# Fitting a nanobody to a phage ABA sandwich protein

A proline, with an isoleucine beside it in a loop, marks this site on a phage ABA sandwich domain-containing protein from Pseudomonadota. Around it lie helical surfaces, further loops and several acidic side chains. The binder is a nanobody of 119 residues. All structures and outcomes here are computed, not measured, and real binding may differ.

Target sequence: MTTDRELLELAAKAAGIEINYARQRERDESVYQGIGLWTNTQTTWNPLTDDGDALRLAVTMNADITIGKSVKVVLFSPILKEEDSICGKWVVQGRNDASAVRECIVRAAASIGEDMP

Starting nanobody: QVQLVESGGGLVQAGGSLRLSCAASGYTDSINFMGWYRQAPGKERELVAGIYIILGGTYYADSVKGRFTISRDNAKNTVYLQMNSLKPEDTAVYYCAAFSATEDKKLYWGQGTQVTVSS

Modelled complex:
């Protein structure tokens, strides 16, 4: 099963976001159980739970977002073979609240990150 | 329309350095990624390095990590590729590319600049 931490890491990879691994390790070795990624010493990044982080990820990845009874997200990655973009896609079935939209954006981005070398 | 003008290519000995520049002009408001691709004779074009404009993230191909650095002049629509510790395998035509987030959602390409690394 892919954890939220792993999804965030793959999505960050897709968007070129640099992780502060020293700060991540410091938290992982403590009793604190936060799940966002440290991208500097002061803040975390978590588009699964933060609307702003999710929106900026979607904009960065050129998202087409369809919200009906389900959520569909299509992302366009500039990491390409010439005329084609790597196209991340995800559908969250039967949900359409903000958490469903955030999840859909993150999972679409993570699918691109999984295909990156 | 977006126009890309590359400069900085040339001939250099192995171990040497070059700095490529790419200036974007025209309708640049929708550009959200700029990068460098390369193509050696008989090979497919590959992405070498890129920069995501909005979040500032960067991408590097494994073959150039630690040797090449992409950067952007925030006051200008210009990206640079600093190429250090060059190897003969880096010999290729280097193309600047920009991704436009308009309804076209496509890459715009520069004319290319030749980089030749001699042993």
């Amino acid at each position: 099963m892919t954890t939220d931490r792993e999804l965030l890491e793959l999505a960050a990879k897709a968007a070129g976001i640099e992780i502060n691994y020293a700060r991540q390790r410091e938290r992982d070795e403590s009793v604190y159980q936060g799940i966002g990624l440290w991208t500097n010493t002061q803040t975390t990044w978590n588009p699964l739970t933060d609307d702003g982080d999710a929106l900026r990820l979607a904009v960065t990845m050129n998202a087409d977002i369809t919200i009906g009874k389900s959520v569909k997200v299509v992302l366009f990655s500039p990491i390409l073979k010439e005329e084609d973009s790597i196209c991340g896609k995800w559908v969250v079935q039967g949900r359409n609240d903000a958490s469903a939209v955030r999840e859909c954006i993150v999972r679409a981005a993570a699918s691109i990150g999984e295909d990156m070398p | 329309q977006v126009q890309l003008v590359e400069s900085g290519g040339g001939l250099v000995q192995a171990g040497g350095s070059l700095r490529l520049s790419c200036a974007a002009s025209g309708y640049t408001d929708s550009i959200n990624f700029m990068g460098w691709y390369r193509q050696a004779p008989g090979k497919e074009r590959e992405l070498v390095a890129g920069i995501y404009i909005i979040l500032g993230g960067t991408y590097y191909a494994d073959s150039v990590k630690g040797r090449f650095t992409i950067s952007r002049d925030n006051a200008k629509n210009t990206v640079y590729l600093q190429m250090n510790s060059l190897k003969p395998e880096d010999t290729a035509v280097y193309y600047c590319a920009a991704f436009s987030a308009t309804e076209d959602k496509k890459l715009y390409w520069g004319q290319g600049t030749q980089v030749t690394v001699s042993s």

Residues are numbered sequentially along each chain, not by an antibody scheme. Each trial makes replacements in the template, the best design so far, and is compared with it.

## CDR1 and CDR2 around the target's Pro78

What does F33R/Y59D, in CDR1 and CDR2, do to the starting design?

Prediction: Binding is greatly reduced. In the template, the binder's Phe33 rests on the target's Pro78, and its Tyr59 lies against the target's Ile79 and Met116. The variant has no reliable pose. Charges probably suit these nonpolar surfaces poorly, though neither replacement is tested alone.

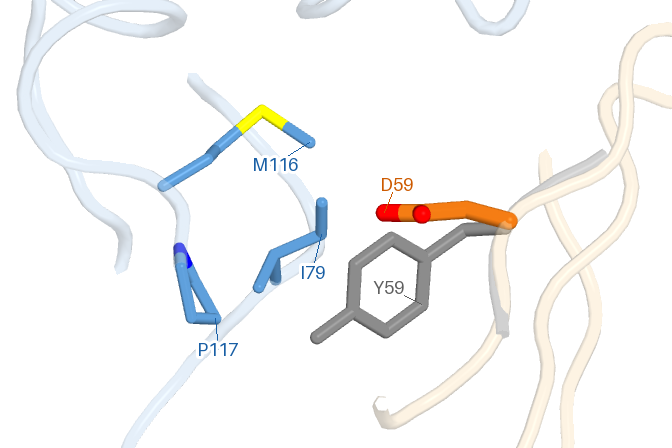
Y59D is laid onto the earlier pose beside the target's Ile79, Met116 and Pro117, with the old side chain gray, the new one orange and target residues blue. Each close-up shows one of several predicted models, with close polar atoms joined by dashes; the text counts only contacts that most of the models share.

How does Y52R/L55P/L107V, spanning CDR2 and CDR3, fare?

Prediction: It is a far poorer predicted binder. The binder's Tyr52 hydrogen-bonds to the backbone of the target's Ala14 and packs against Ala15, Thr60, Met61 and Pro78. Its Leu55 covers the target's Ile17, Arg56 and Thr60, while its Leu107 only grazes Pro78. No dependable complex emerges, perhaps because arginine brings charge to a largely nonpolar spot or proline constrains the loop.

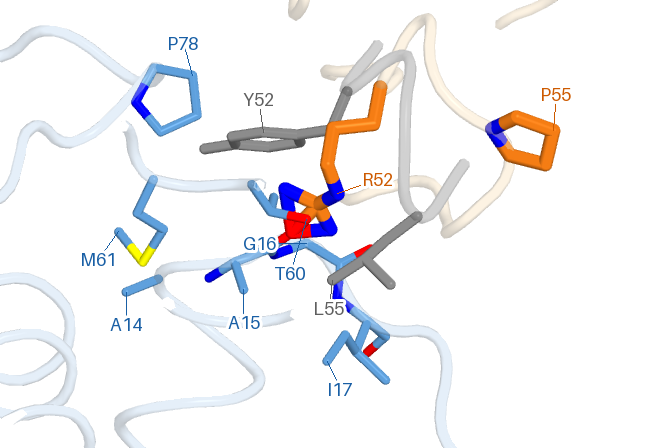
Y52R and L55P appear with the target's Ala14, Ala15, Gly16, Ile17, Thr60, Met61 and Pro78.

What follows from Y52S/L107G?

Prediction: Affinity falls sharply, and the variant cannot be placed with confidence. Serine keeps a hydroxyl but lacks the ring that spans the target's Ala15, Met61 and Pro78. Since the binder's Leu107 makes so little contact, the missing ring is the likelier cause.

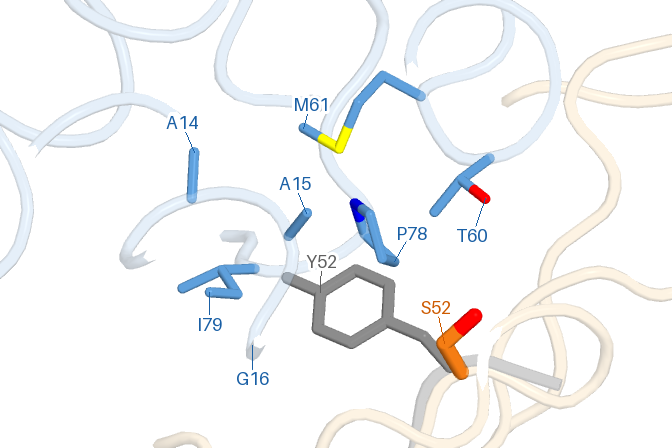
Y52S is laid onto the earlier pose among the target's Ala14, Ala15, Thr60, Met61 and Pro78.

What about Y52I alone?

Prediction: Binding is much weaker, again without a trustworthy pose. Isoleucine is nonpolar, but short and branched. This suggests that hydrophobicity alone cannot stand in for tyrosine between the target's helices and Pro78.

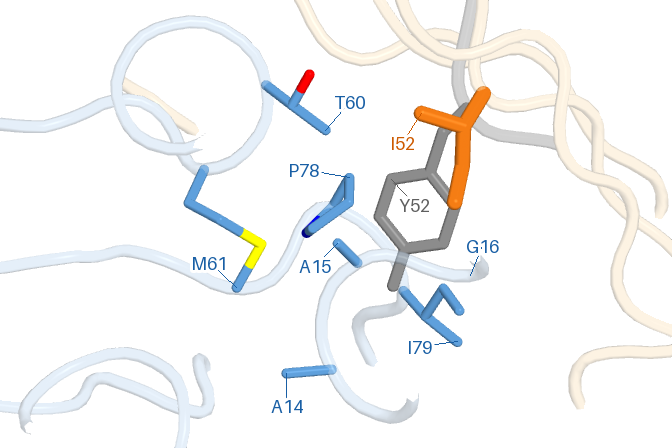
Y52I is shown with the target's Ala14, Ala15, Thr60, Met61, Pro78 and Ile79.

How does CDR1 respond to F33M?

Prediction: Binding is essentially unchanged, so the template stays. Methionine keeps phenylalanine's contact with the target's Pro78 and also reaches Ile79. A flexible nonpolar chain apparently serves about as well as the ring.

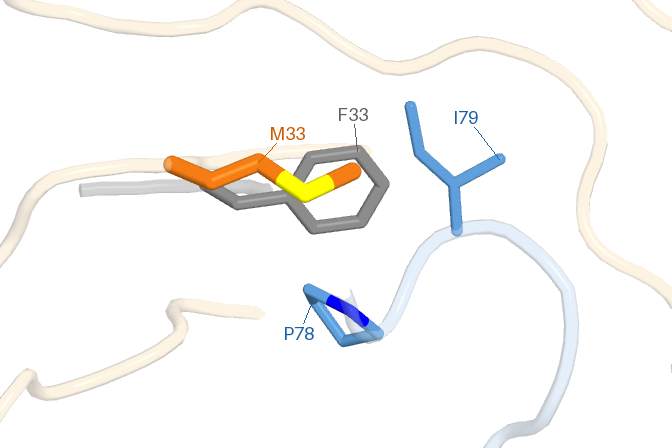
F33M is shown beside the target's Pro78 and Ile79.

## CDR3 and CDR2, from the target's Asp64 to its helices

What happens with F33M/F99T/K105W?

Prediction: Affinity drops steeply, and no convincing pose remains. In CDR3, the binder's Phe99 packs against the target's Asn62 and Pro78. Its Lys105 forms a salt bridge with the target's Asp64, hydrogen-bonds to the Asn62 backbone and leans on Phe76. F33M is tolerated alone, so the lost ring at 99, the lost charge at 105, or both are probably responsible.

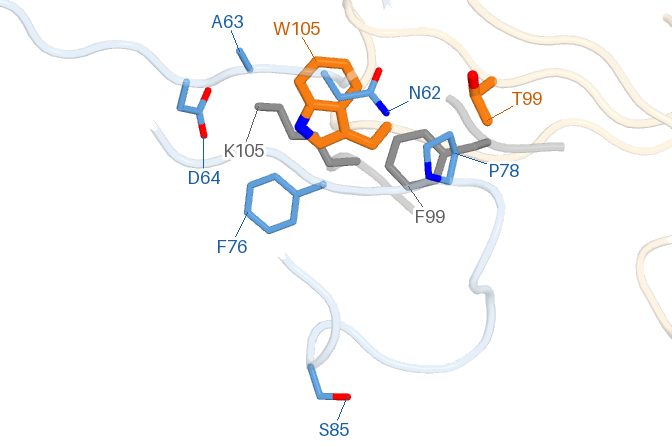
K105W and F99T appear with the target's Asn62, Asp64, Phe76 and Pro78.

Where does I54V/K105R leave the design?

Prediction: Binding stays about level, and neither replacement is kept. Arginine preserves the contacts with the target's Asp64 and Phe76, though not the backbone hydrogen bond. In CDR2, the shorter valine gives up isoleucine's contact with the target's Val59 and just brushes Thr60.

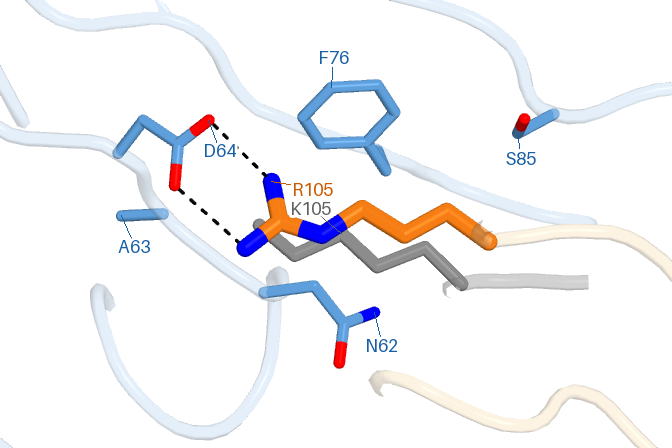
K105R is shown with the target's Asn62, Asp64 and Phe76.

What is the effect of L55I/F99W/K105R?

Prediction: Binding is improved, and this variant becomes the template. The binder's Trp99 keeps the target's Asn62 and Pro78 and extends to Phe76 and Ser77. Its Arg105 retains the Asp64 salt bridge and packs against Asn62 and Phe76, while its Ile55 holds Ile17 and Thr60 but leaves Arg56. Hydrogen bonds from the binder's Asn32 to Asn62 and from its Tyr52 to Ala14 disappear. Tryptophan's broader face may explain the gain, but no variant isolates it.

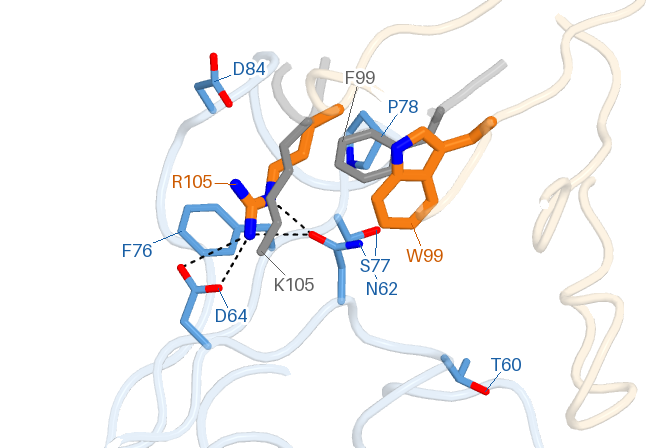
K105R and F99W appear with the target's Asn62, Asp64, Phe76, Ser77, Pro78 and Asp84.

## The target's Pro78 and Ile79

How does F33W/Y52F compare with this template?

Prediction: Affinity rises, and both replacements are carried forward. The binder's Phe33, by now resting on the target's Ile79, gives way to a tryptophan covering Pro78 as well. Phe52 loses the hydrogen bond that tyrosine makes to the target's Ser77 in the template, but adds Met61 and Pro78 to its contacts with Ala15, Thr60 and Ile79. The hydroxyl thus seems dispensable, although the two replacements share the credit.

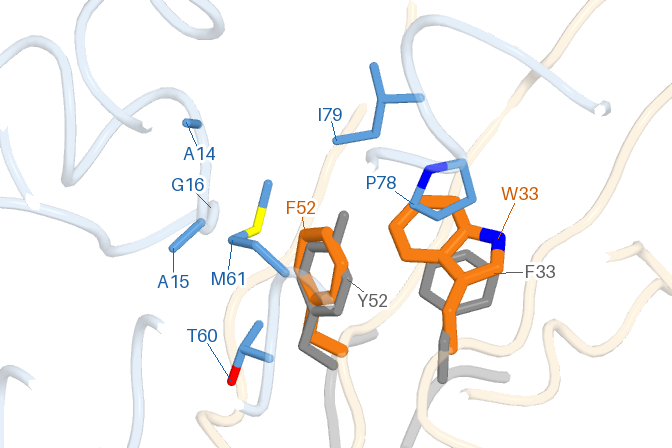
Y52F and F33W are shown with the target's Ala15, Thr60, Met61, Pro78 and Ile79.

## CDR3 and the target's acidic residues

What comes of Y59F/R105V/L107I?

Prediction: Binding is far weaker. In the template, the binder's Arg105 forms salt bridges with the target's Asp64 and Asp84, hydrogen-bonds to Asn62 and packs against Phe76. Valine keeps only a packing contact with Asn62. The binder's Ile107 loses leucine's contact with the target's Glu82, and the salt bridge from framework Arg45 to Glu82 also goes. The binder's Phe59 packs as tyrosine does, so the CDR3 replacements are the likelier cause.

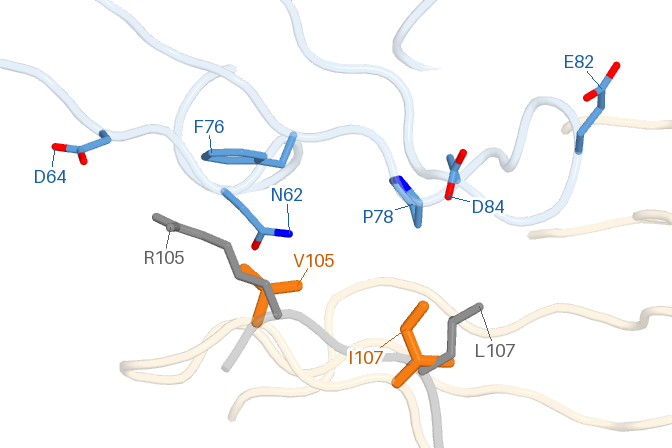
R105V and L107I appear with the target's Asn62, Asp64, Phe76, Glu82 and Asp84.

And R105D by itself?

Prediction: Affinity falls a long way. Aspartate loses arginine's salt bridges and hydrogen bonds, merely skimming the target's Asn62, Phe76 and Ser85. The binder's Phe52 also loses Met61, and its Leu107 loses Glu82. A short acidic side chain is probably repelled by the target's Asp64 and Asp84.

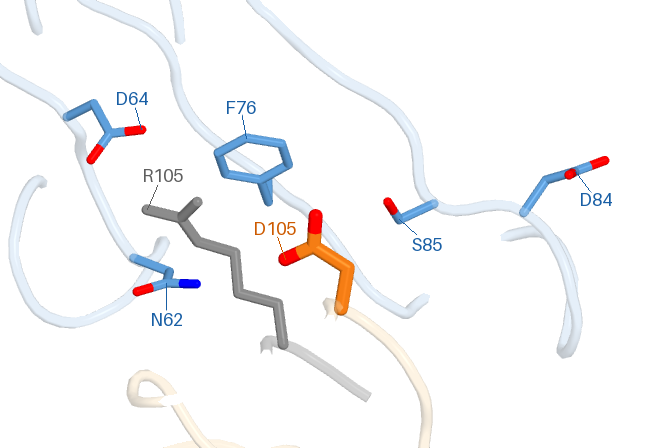
R105D is shown with the target's Asn62, Asp64, Phe76, Asp84 and Ser85.

What does the neighbouring replacement D104L do?

Prediction: Binding is little changed, and the template stands. The binder's Asp104 hardly meets the target's Asp84, and leucine finds no lasting partner. A few contacts shift elsewhere, but this position appears peripheral.

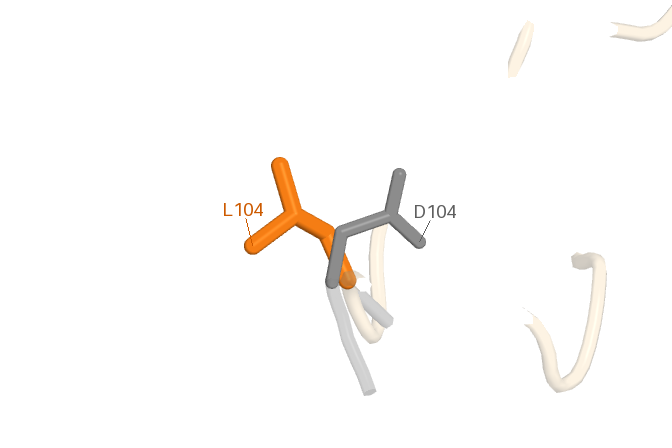
D104L is shown with no target residue close enough to be drawn.

## CDR2 against the target's helices

What does I54L bring?

Prediction: This is a better predicted binder, and it becomes the template. The binder's Ile54 only grazes the target's Val59 and Thr60, whereas leucine packs against Arg56 and Val59. Leucine branches farther from the backbone, which may let it reach the helix more fully.

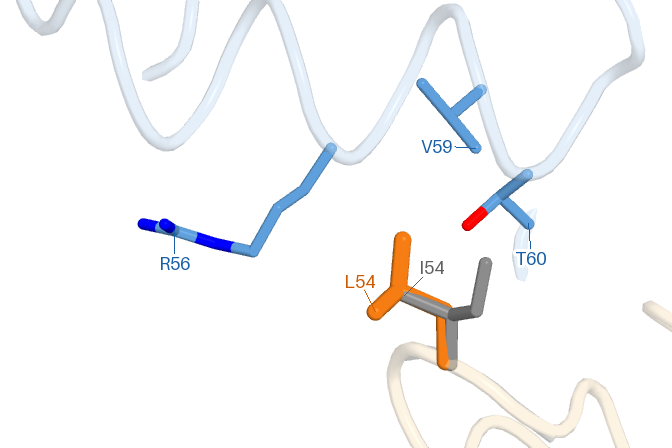
I54L appears beside the target's Arg56, Val59 and Thr60.

What happens at the same position with L54G?

Prediction: Binding is strongly reduced. Glycine has no side chain to meet the target's Arg56 and Val59. Other contacts rearrange too, with the binder's Ile55 leaving Ala15 and its Trp99 leaving Phe76. Since isoleucine and valine manage with little contact, added loop flexibility may matter alongside the lost packing.

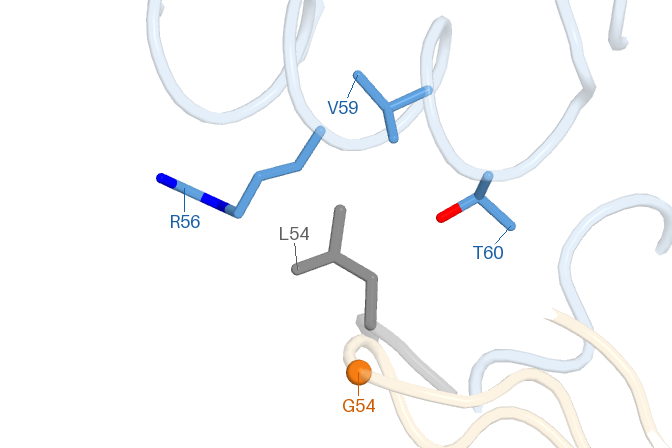
L54G appears beside the target's Arg56, Val59 and Thr60.

How does F52H/Y59R/L107F turn out?

Prediction: It is a much poorer predicted binder, with no credible pose. Histidine is smaller and more polar than the binder's Phe52, arginine puts charge where tyrosine meets the target's Ile79 and Met116, and phenylalanine adds bulk where leucine meets Glu82. Any of these could contribute.

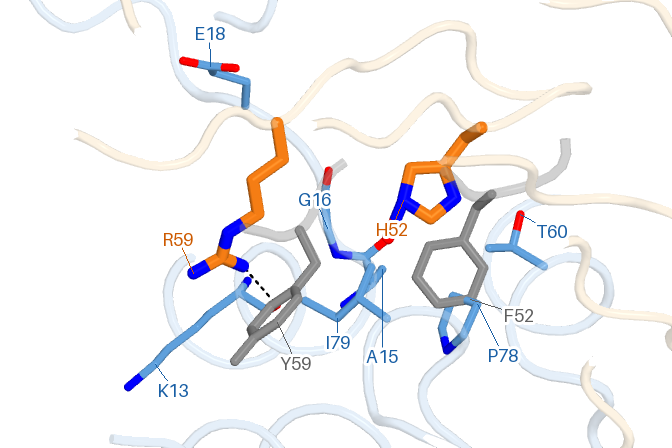
F52H and Y59R are shown with the target's Ala15, Gly16, Glu18, Thr60, Pro78 and Ile79.

What does F52N do alone?

Prediction: Affinity falls heavily, and the binder's placement becomes uncertain. A small polar amide probably cannot replace phenylalanine against the target's Ala15, Thr60, Met61, Pro78 and Ile79. Of the residues tried here, only tyrosine and phenylalanine support a confident pose.

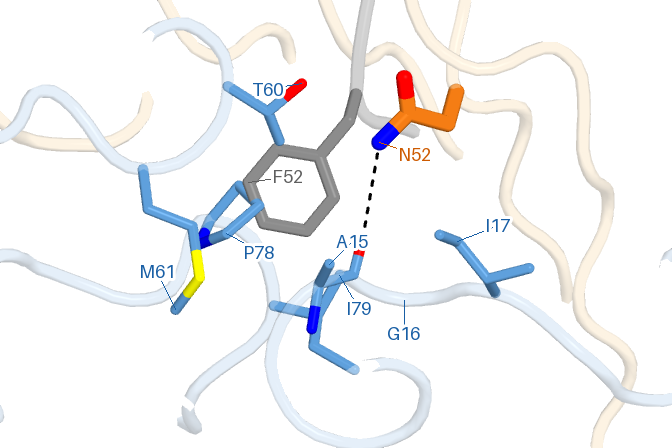
F52N is shown with the target's Ala15, Thr60, Met61, Pro78 and Ile79.

## The whole interface

The best design carries F33W/Y52F/I54L/L55I/F99W/K105R. Its predicted binding is far stronger than that of the starting design, and its interface is modelled with confidence.

Final nanobody: QVQLVESGGGLVQAGGSLRLSCAASGYTDSINWMGWYRQAPGKERELVAGIFILIGGTYYADSVKGRFTISRDNAKNTVYLQMNSLKPEDTAVYYCAAWSATEDRKLYWGQGTQVTVSS

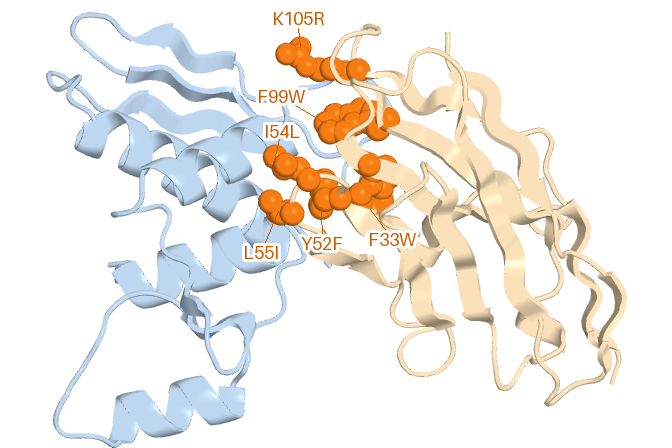
The final complex shows the target in pale blue, the binder in pale orange and side chains that differ from the start as orange spheres.

The predictions favor a nonpolar core around the target's Pro78 and Ile79, built from a six-membered aromatic ring at binder position 52 and tryptophans at 33 and 99. Along the target's Arg56, Val59 and Thr60, they favor leucine at binder position 54, with isoleucine or leucine at 55. Binder position 105 calls for a long, positively charged side chain facing the target's Asp64 and Asp84. The binder's Tyr59 on Ile79 and Met116, and its Thr58 backbone hydrogen bond to Gly16, are retained in support.

The clearest things to avoid are a small or branched side chain at binder position 52, glycine at 54 and an acid at 105. Charges at 33 or 59 also look unfavorable, though they are tested only alongside other replacements.